User: The target is an MliC family protein from an unclassified Pandoraea, possibly just one domain of it.

Target sequence: MSYLCENGHVAVVVYDDHNLGGDVTLYWAGKREVLKPTRAASGEKHVGRTLIWWSKGPEGTLYTAKGEQPITQCKE

Starting nanobody, numbered sequentially along the chain: QVQLVESGGGLVQAGGSLRLSCAASGRTSSIEIMGWFRQAPGKERESVAAIILRFDITHYADSVKGRFTISRDNSKNTVYLQMNSLKPEDTAVYYCAALVPFESVGEEDYDYWGQGTQVTVSS

Predicted complex (target, then binder):
Amino acid sequence: MSYLCENGHVAVVVYDDHNLGGDVTLYWAGKREVLKPTRAASGEKHVGRTLIWWSKGPEGTLYTAKGEQPITQCKE
Amino acid sequence: QVQLVESGGGLVQAGGSLRLSCAASGRTSSIEIMGWFRQAPGKERESVAAIILRFDITHYADSVKGRFTISRDNSKNTVYLQMNSLKPEDTAVYYCAALVPFESVGEEDYDYWGQGTQVTVSS
């Protein structure tokens, strides 16, 4: 799935249901990172080594993994 | 296992254009992202542009947006950097780099690098 982010970058989140454990691969800003699903009170949260993808419906937000600082908001 | 060779650098007057090429060989099917970086004397290497090969999605540094374009050929083993409206501050050695997923650690870890091609922009 492709998302247009407010900083002008495109995020691609690959949701591969053949992937055991529900991991996703994030491509963003020339980077690639595998993110693992994590329990969240709302939406879907996937956490990687340096990035978090936290989505709800057609929207998602990127955060830093350390300190959980918001980076940008993105829409389908 | 992946080799990258840059070409197309040179001397150009401010306002001019250059096109850099990066030819990849070896185990090129493993490459997911190809990028261009540059390093000016006394400065840290910085990202310029990248392309995610599977999706043809591009990214650019703010300092080059609207002036530089990354693209690739039909074989997908060669990427290009079209540099227009060149400025003296674009003077640097330009490096092609390739990201292979199993060798990446962190956000800046491209695993394979070319030797670089000099770009000099005179006023």
């Amino acid at each position: 799935m492709s998302y247009l982010c407010e900083n002008g970058h495109v995020a691609v989140v690959v949701y591969d249901d053949h992937n055991l454990g529900g991991d996703v691969t994030l491509y963003w800003a020339g980077k690639r990172e595998v993110l693992k699903p994590t329990r969240a009170a709302s939406g879907e949260k996937h956490v990687g080594r340096t990035l978090i993808w936290w989505s709800k419906g057609p929207e998602g937000t990127l955060y830093t993994a350390k300190g959980e600082q918001p980076i940008t908001q993105c829409k389908e | 296992q992946v080799q990258l060779v840059e070409s197309g650098g040179g001397l150009v007057q401010a306002g001019g254009s250059l096109r850099l090429s990066c030819a990849a060989s070896g185990r090129t099917s493993s490459i997911e992202i190809m990028g261009w970086f540059r390093q000016a004397p006394g400065k840290e290497r910085e990202s310029v542009a990248a392309i995610i090969l599977r999706f043809d999605i591009t990214h650019y540094a703010d300092s080059v947006k609207g002036r530089f374009t990354i693209s690739r050929d039909n074989s997908k083993n060669t990427v290009y950097l079209q540099m227009n409206s060149l400025k003296p501050e674009d003077t640097a050695v330009y490096y092609c780099a390739a990201l292979v997923p199993f060798e990446s650690v962190g956000e800046e870890d491209y695993d394979y690098w070319g030797q670089g091609t000099q770009v000099t922009v005179s006023s």

Advisor: Every structure and binding outcome here is a prediction drawn from a modeled interface, not a measurement.

User: Does binding to the target get worse or better with the H59Y+E107D variant?

Advisor: Better, most likely. The starting nanobody has no reliable modeled position on the target, and this variant gains one. Y59, in CDR2, lies against target H9, A29 and G30, while D107, in CDR3, touches target E33 and forms a salt bridge with R49. Either substitution could be responsible. Both carry forward into the parent sequence, the best design so far.

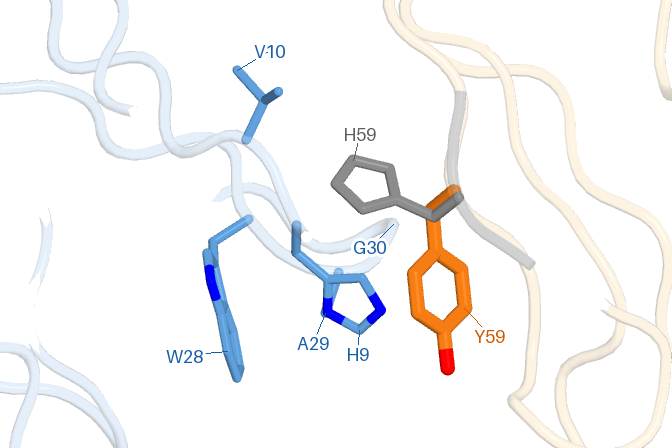
H59Y near target H9, A29 and G30, with the old side chain gray, the new one orange and target residues blue. The close-ups each come from a single predicted structure, whose polar contacts are dashed; some don't hold up in repeat predictions, and the text doesn't count them.

User: Is F55M+Y110K likely to hurt the interaction?

Advisor: Yes, it likely hurts it badly, and no dependable binding position remains. In the parent, F55 in CDR2 covers target V12, V14 and Y27, and Y110 in CDR3 hydrogen-bonds to the target's G30 backbone. Flexible methionine may fit that hydrophobic patch less well than a flat ring, but its effect cannot be separated from the lysine's.

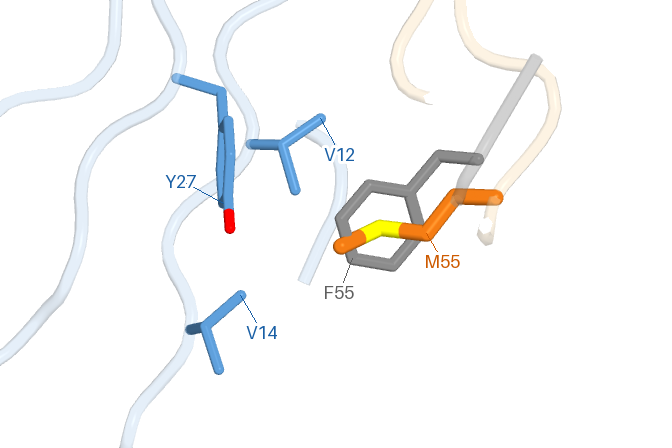
F55M with target V12, V14 and Y27.

User: Is the I52Y variant a stronger binder than the parent sequence?

Advisor: Yes, it is predicted to be much stronger. Isoleucine at this CDR2 position touches only target Y27. Tyrosine reaches V12 and G30 as well, and hydrogen-bonds to the backbone of A29 and G30, apparently serving both a hydrophobic surface and its polar edge.

Elsewhere, binder I33 meets target K31, binder I57 meets V12, and framework D62 hydrogen-bonds to H9, although D107 loses its salt bridge. I52Y joins the parent sequence.

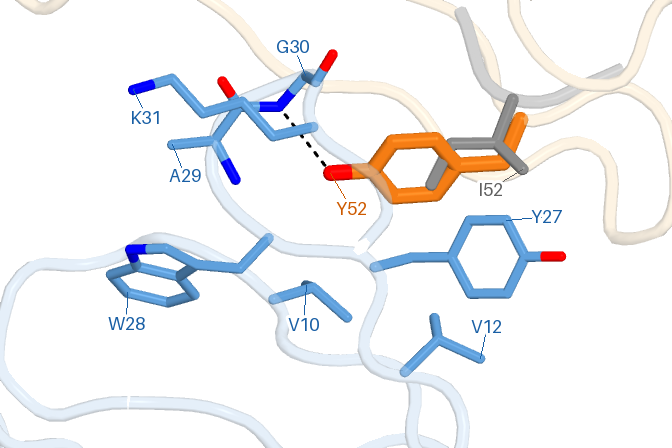
I52Y with target V12, Y27, A29, G30 and nearby residues.

User: Does Y52R+Y59W make binding worse or better?

Advisor: Much worse, most likely. The model cannot place this variant with confidence. It replaces both CDR2 tyrosines that sit against target G30. Arginine may bring an unwelcome charge near target V12, and tryptophan may be too bulky beside H9 and A29, but the pair does not show which matters.

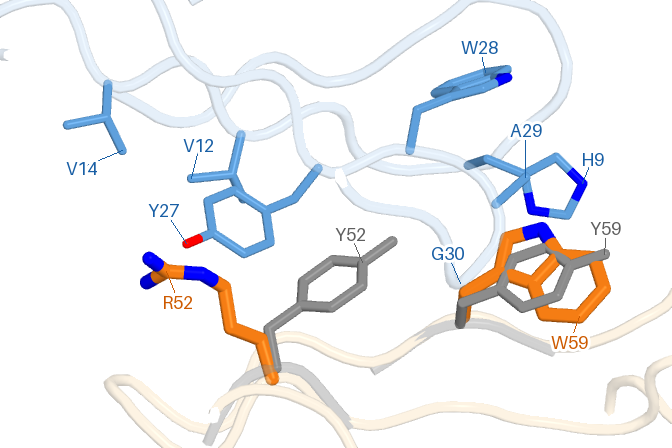
Y52R+Y59W laid onto the parent's pose, near target H9, V12, Y27, A29 and G30.

User: Would Y52F+E108T harm the interaction?

Advisor: Yes, it is expected to do severe harm, leaving no trustworthy pose. Phenylalanine lacks the hydroxyl that lets Y52 bond to the target backbone. Threonine removes a CDR3 charge that, in the modeled parent, sits against target K31 and pairs with R49, though it also lies near the negative E33. Either loss could contribute.

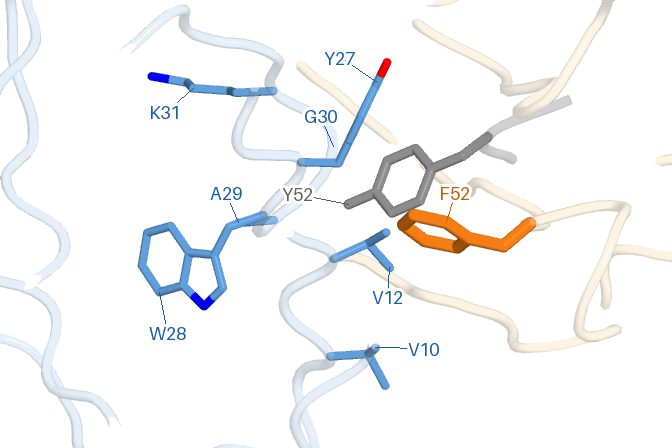
Y52F beside target V12, Y27, A29 and G30.

User: Does Y59H+D107E bind more strongly than the parent sequence?

Advisor: No, it is predicted to be far weaker, with no settled position on the target. This restores the starting residues at both sites, giving up the Y59 contacts with target H9, A29 and G30 and the D107 contact with E33. Y52 therefore seems to need support from at least one of those earlier substitutions.

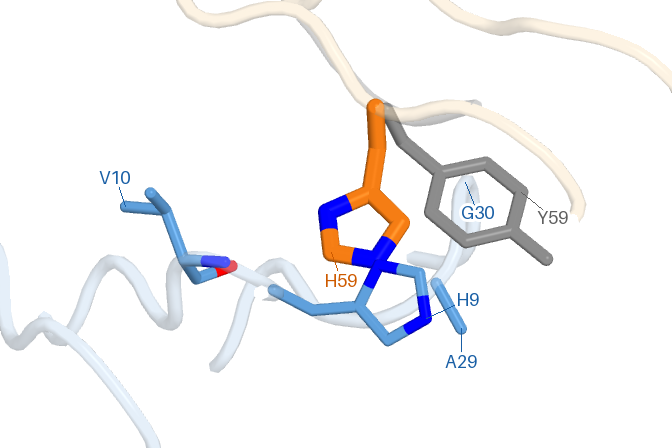
Y59H laid onto the parent's pose, with target H9, V10, A29 and G30.

User: Is binding worse or better with Y52I+Y59N?

Advisor: Most likely much worse. The nanobody still docks, but I52 touches only target Y27 and N59 only A29. The backbone hydrogen bonds from position 52 disappear, as do the contacts of binder I57 with target V12 and binder D62 with H9. The smaller side chains appear to leave much of this surface uncovered.

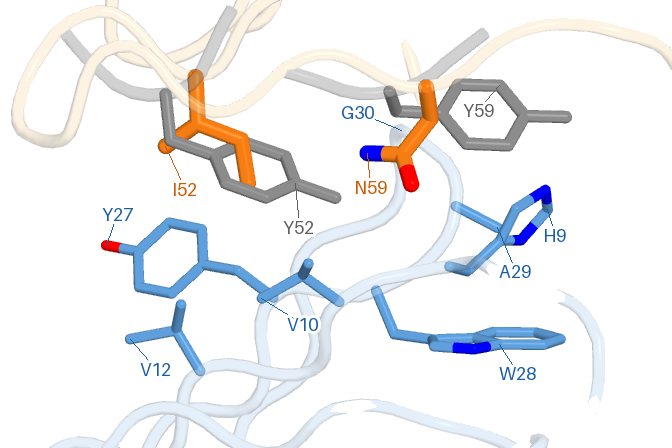
Y52I+Y59N with target H9, V12, Y27, A29 and G30.

User: Is Y52F alone likely to hurt the interaction?

Advisor: Yes, it likely hurts a great deal. The ring still rests against target Y27 and G30, and now W28, but loses V12 and the hydrogen bonds to A29 and G30. Binder I33, I57 and Y59 also lose contact with target K31, V12 and G30, respectively. Since only a hydroxyl is removed, its bonds probably position both the ring and its neighbors.

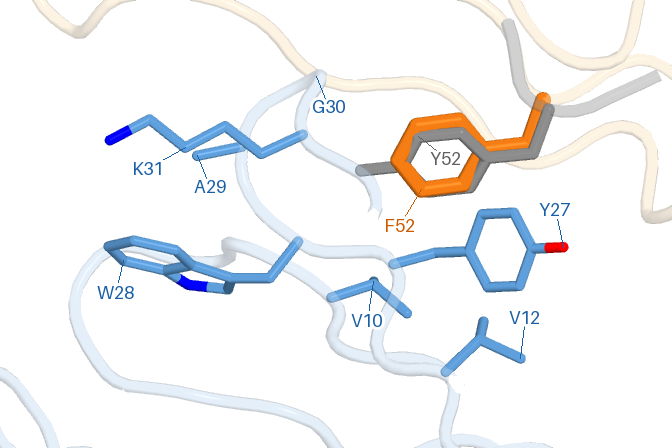
Y52F near target V12, Y27, W28, A29 and G30.

User: Is I33A a stronger binder than the parent sequence?

Advisor: No, it is computed to be much weaker. I33, in CDR1, nestles against target Y27 and K31, whereas alanine makes no lasting contact. Binder Y52 also loses target V12 and gains a hydrogen bond to the W28 backbone. Isoleucine's bulk seems both to fill space and to help keep Y52 in place.

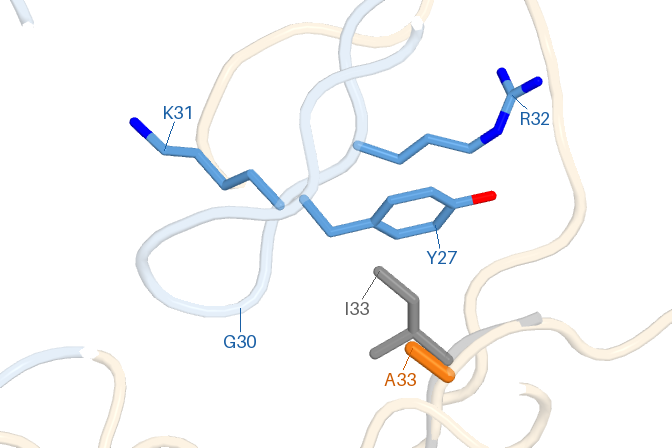
I33A with target Y27, G30, K31 and R32.

User: Does binding get worse or better with F55I+D107K?

Advisor: Far worse, in all likelihood, and the model finds no convincing pose. Isoleucine stays hydrophobic but lacks the flat face that F55 presents to target V12, V14 and Y27. Lysine at 107 might suit target E33, yet could be repelled by the nearby R49. The blame cannot be assigned to either alone.

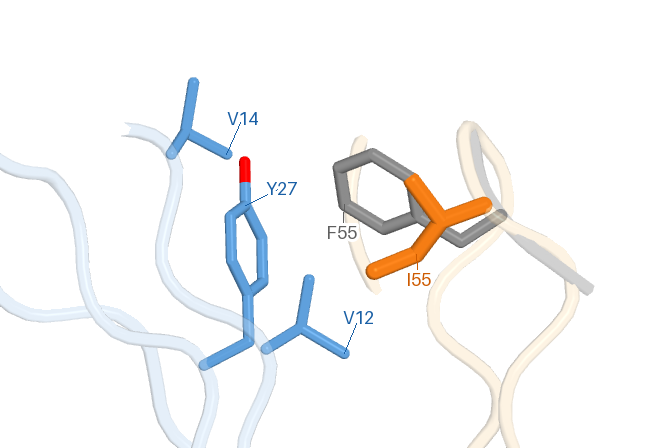
F55I laid onto the parent's pose, with target V12, V14 and Y27.

User: Is Y52I+P101L likely to damage the interaction?

Advisor: Yes, it likely damages it heavily. I52 again keeps only target Y27, and the bond from binder D62 to target H9 goes. In CDR3, P101 sits against target R32, which leucine only grazes. Binder E32 and the V100 backbone pick up contacts with R32, evidently without compensating. Undoing I52Y could explain the drop by itself, so leucine's own effect is unclear.

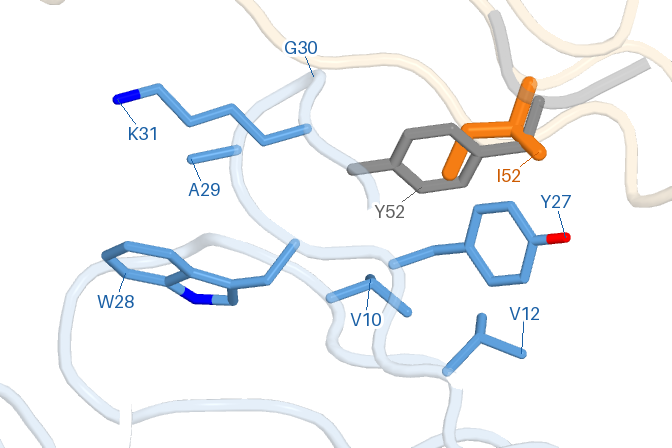
Y52I beside target V12, Y27, A29 and G30.

User: Does L99S+P101Q bind more strongly than the parent sequence?

Advisor: No, it is expected to be far weaker, and it cannot be docked reliably. L99 and P101 in CDR3 both lie against target R32. Arginine has a hydrocarbon stem that nonpolar residues can cover, and serine and glutamine may do that poorly. Losing proline could also loosen the loop.

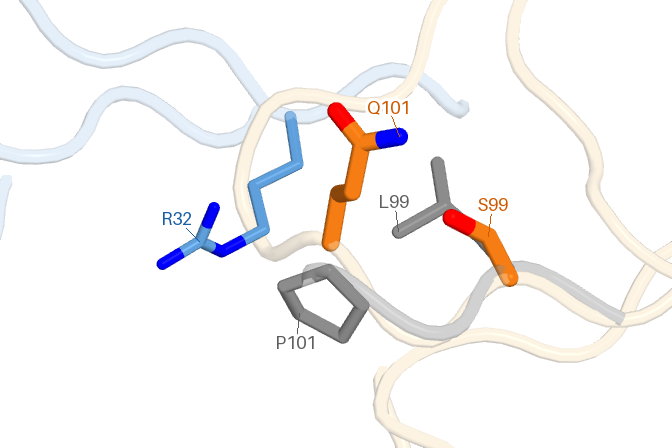
L99S+P101Q laid onto the parent's pose, with target R32.

User: Is binding worse or better with Y52E+D107S?

Advisor: Much worse, most likely, with no credible pose. Glutamate replaces the ring against target V12 and Y27 with a negative charge, and it cannot donate hydrogen bonds as tyrosine does. Serine removes the charge at 107, next to target E33. Given the other results at 52, glutamate is a plausible cause, though it is not isolated here.

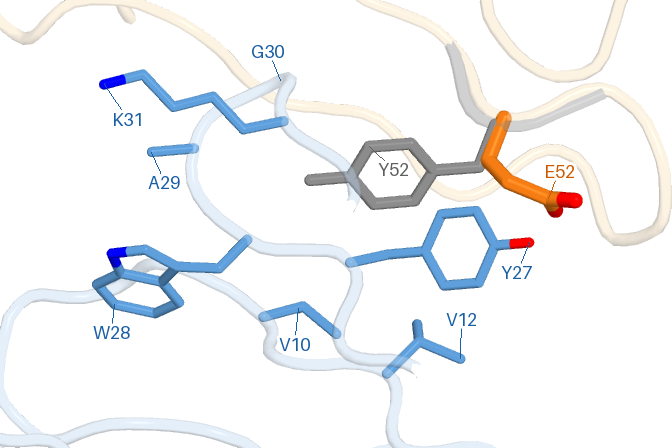
Y52E laid onto the parent's pose, near target V12, Y27, A29 and G30.

User: Would Y52R alone hurt the interaction?

Advisor: Yes, it is predicted to hurt severely, enough by itself to lose a reliable pose. Arginine is long and donates hydrogen bonds, but it is also flexible and charged. The site formed by target V12, Y27, A29 and G30 seems to need a neutral ring with a precisely placed polar tip.

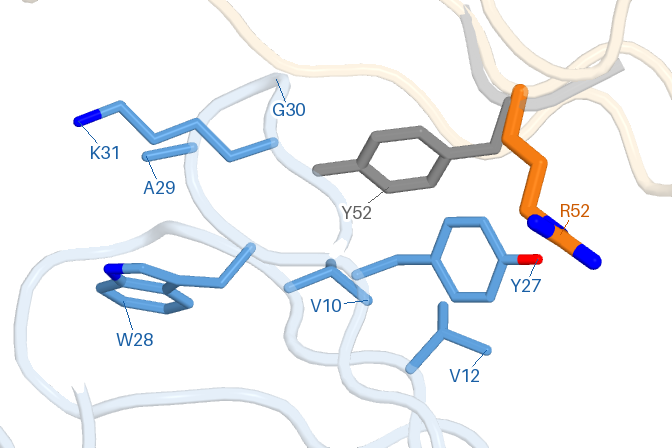
Y52R laid onto the parent's pose, beside target V12, Y27, A29 and G30.

User: Is Y110A a stronger binder than the parent sequence?

Advisor: No, the two are predicted to be about equivalent. Alanine gives up the hydrogen bond to the target's G30 backbone, and binder Y59 loses target H9. Meanwhile, framework K65 gains a bond to the target's N7 backbone, and binder E108 no longer lies close to the like-charged target E33. These changes may offset one another, or Y110 may simply contribute little. The parent keeps Y110.

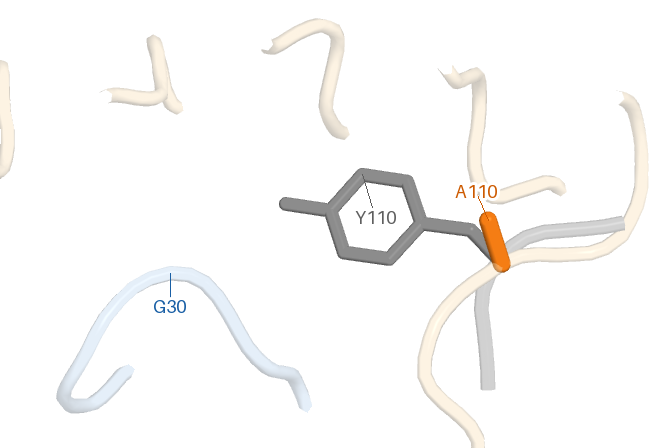
Y110A with target G30.

User: Does F55E+P101G make binding worse or better?

Advisor: Far worse, most likely. Neither new residue holds a stable contact, so F55's coverage of target V12, V14 and Y27 is lost along with P101's contact with R32. Glutamate is probably a poor match for a hydrophobic patch, and glycine may make CDR3 too flexible. Easing the repulsion between binder E108 and target E33 does not rescue the variant.

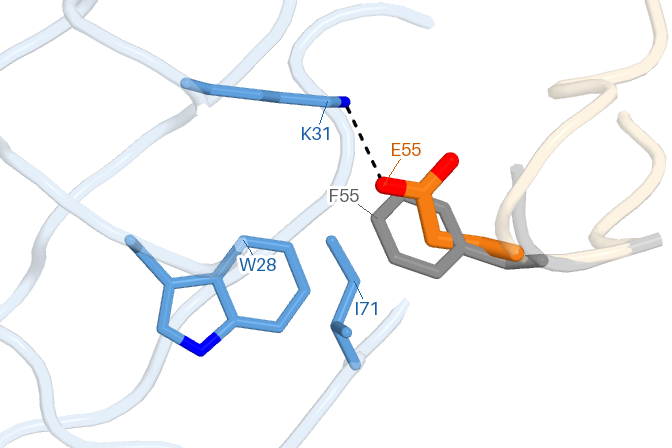
F55E, with the old binder laid onto the new pose and target W28, K31 and I71 drawn.

User: Is F55Y likely to harm the interaction?

Advisor: Yes, it likely harms it greatly. Tyrosine keeps target V12 but loses V14 and Y27, while binder I33 and I57 lose target K31 and V12. The added hydroxyl may have no good partner here and so displace the ring. The same group that appears essential at 52 seems costly at 55.

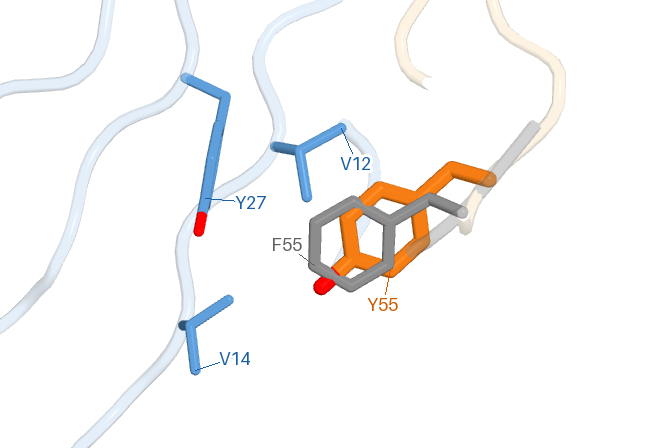
F55Y with target V12, V14 and Y27.

User: Is E103K+V105Y a stronger binder than the parent sequence?

Advisor: Yes, it is predicted to be stronger. Neither original CDR3 residue makes a persistent contact. Y105 now reaches target K36 and G48, while K103 just brushes V34. Binder G106 forms a backbone-to-backbone hydrogen bond with target V34, D107 regains its salt bridge with R49, and E108 pairs with R32 and no longer sits close to E33.

The loop seems to seat more fully. Tyrosine makes more direct contact, but the charge reversal at 103 could matter too. Both substitutions carry forward.

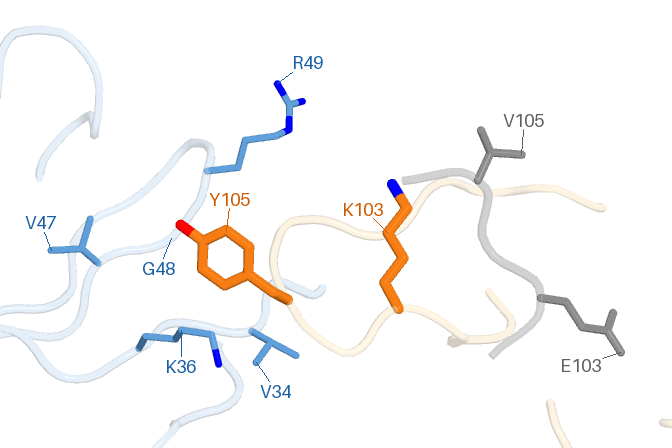
E103K+V105Y, with the old binder laid onto the new pose, near target V34, K36, G48 and R49.

User: Which design is best overall, and what does this target want from a binder?

Advisor: The best carries I52Y+H59Y+E103K+V105Y+E107D. It has a confidently modeled interface and is predicted to bind far better than the start.

Final sequence: QVQLVESGGGLVQAGGSLRLSCAASGRTSSIEIMGWFRQAPGKERESVAAIYLRFDITYYADSVKGRFTISRDNSKNTVYLQMNSLKPEDTAVYYCAALVPFKSYGDEDYDYWGQGTQVTVSS

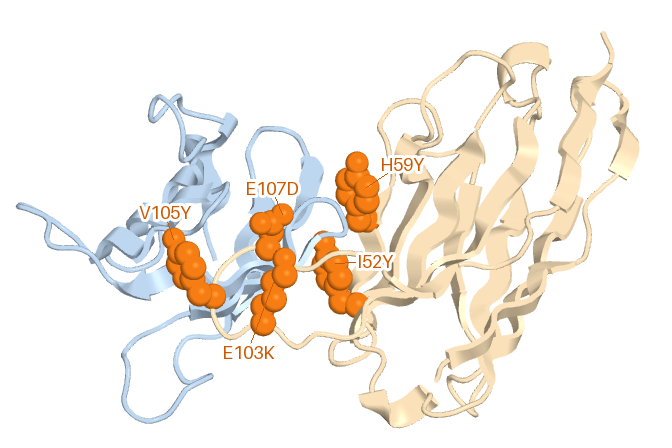
The whole final complex, with the target pale blue, the binder pale orange and side chains that differ from the start as orange spheres.

The predictions favor an aromatic and hydrophobic core over target V12, V14 and Y27. The clearest preferences are tyrosine at binder position 52, bonding to the target's A29 and G30 backbone, phenylalanine at 55, and isoleucine rather than alanine at 33. Binder I57 and Y59 extend that surface toward target V10 and H9.

In CDR3, they favor nonpolar L99 and P101 against target R32, acidic D107 and E108 paired with target R49 and R32, and Y105 reaching target K36 and G48. These preferences, like that for Y59, rest on combined substitutions and are less certain. Binder E32 adds a salt bridge to target R32, while Y110 appears dispensable.

The predictions argue against putting a charge at 52, removing its hydroxyl, adding a hydroxyl at 55 or shrinking 33. Every variant that gives up the ring at 52, 55 or 59 also fares poorly, so the modeled interface favors keeping those aromatics intact.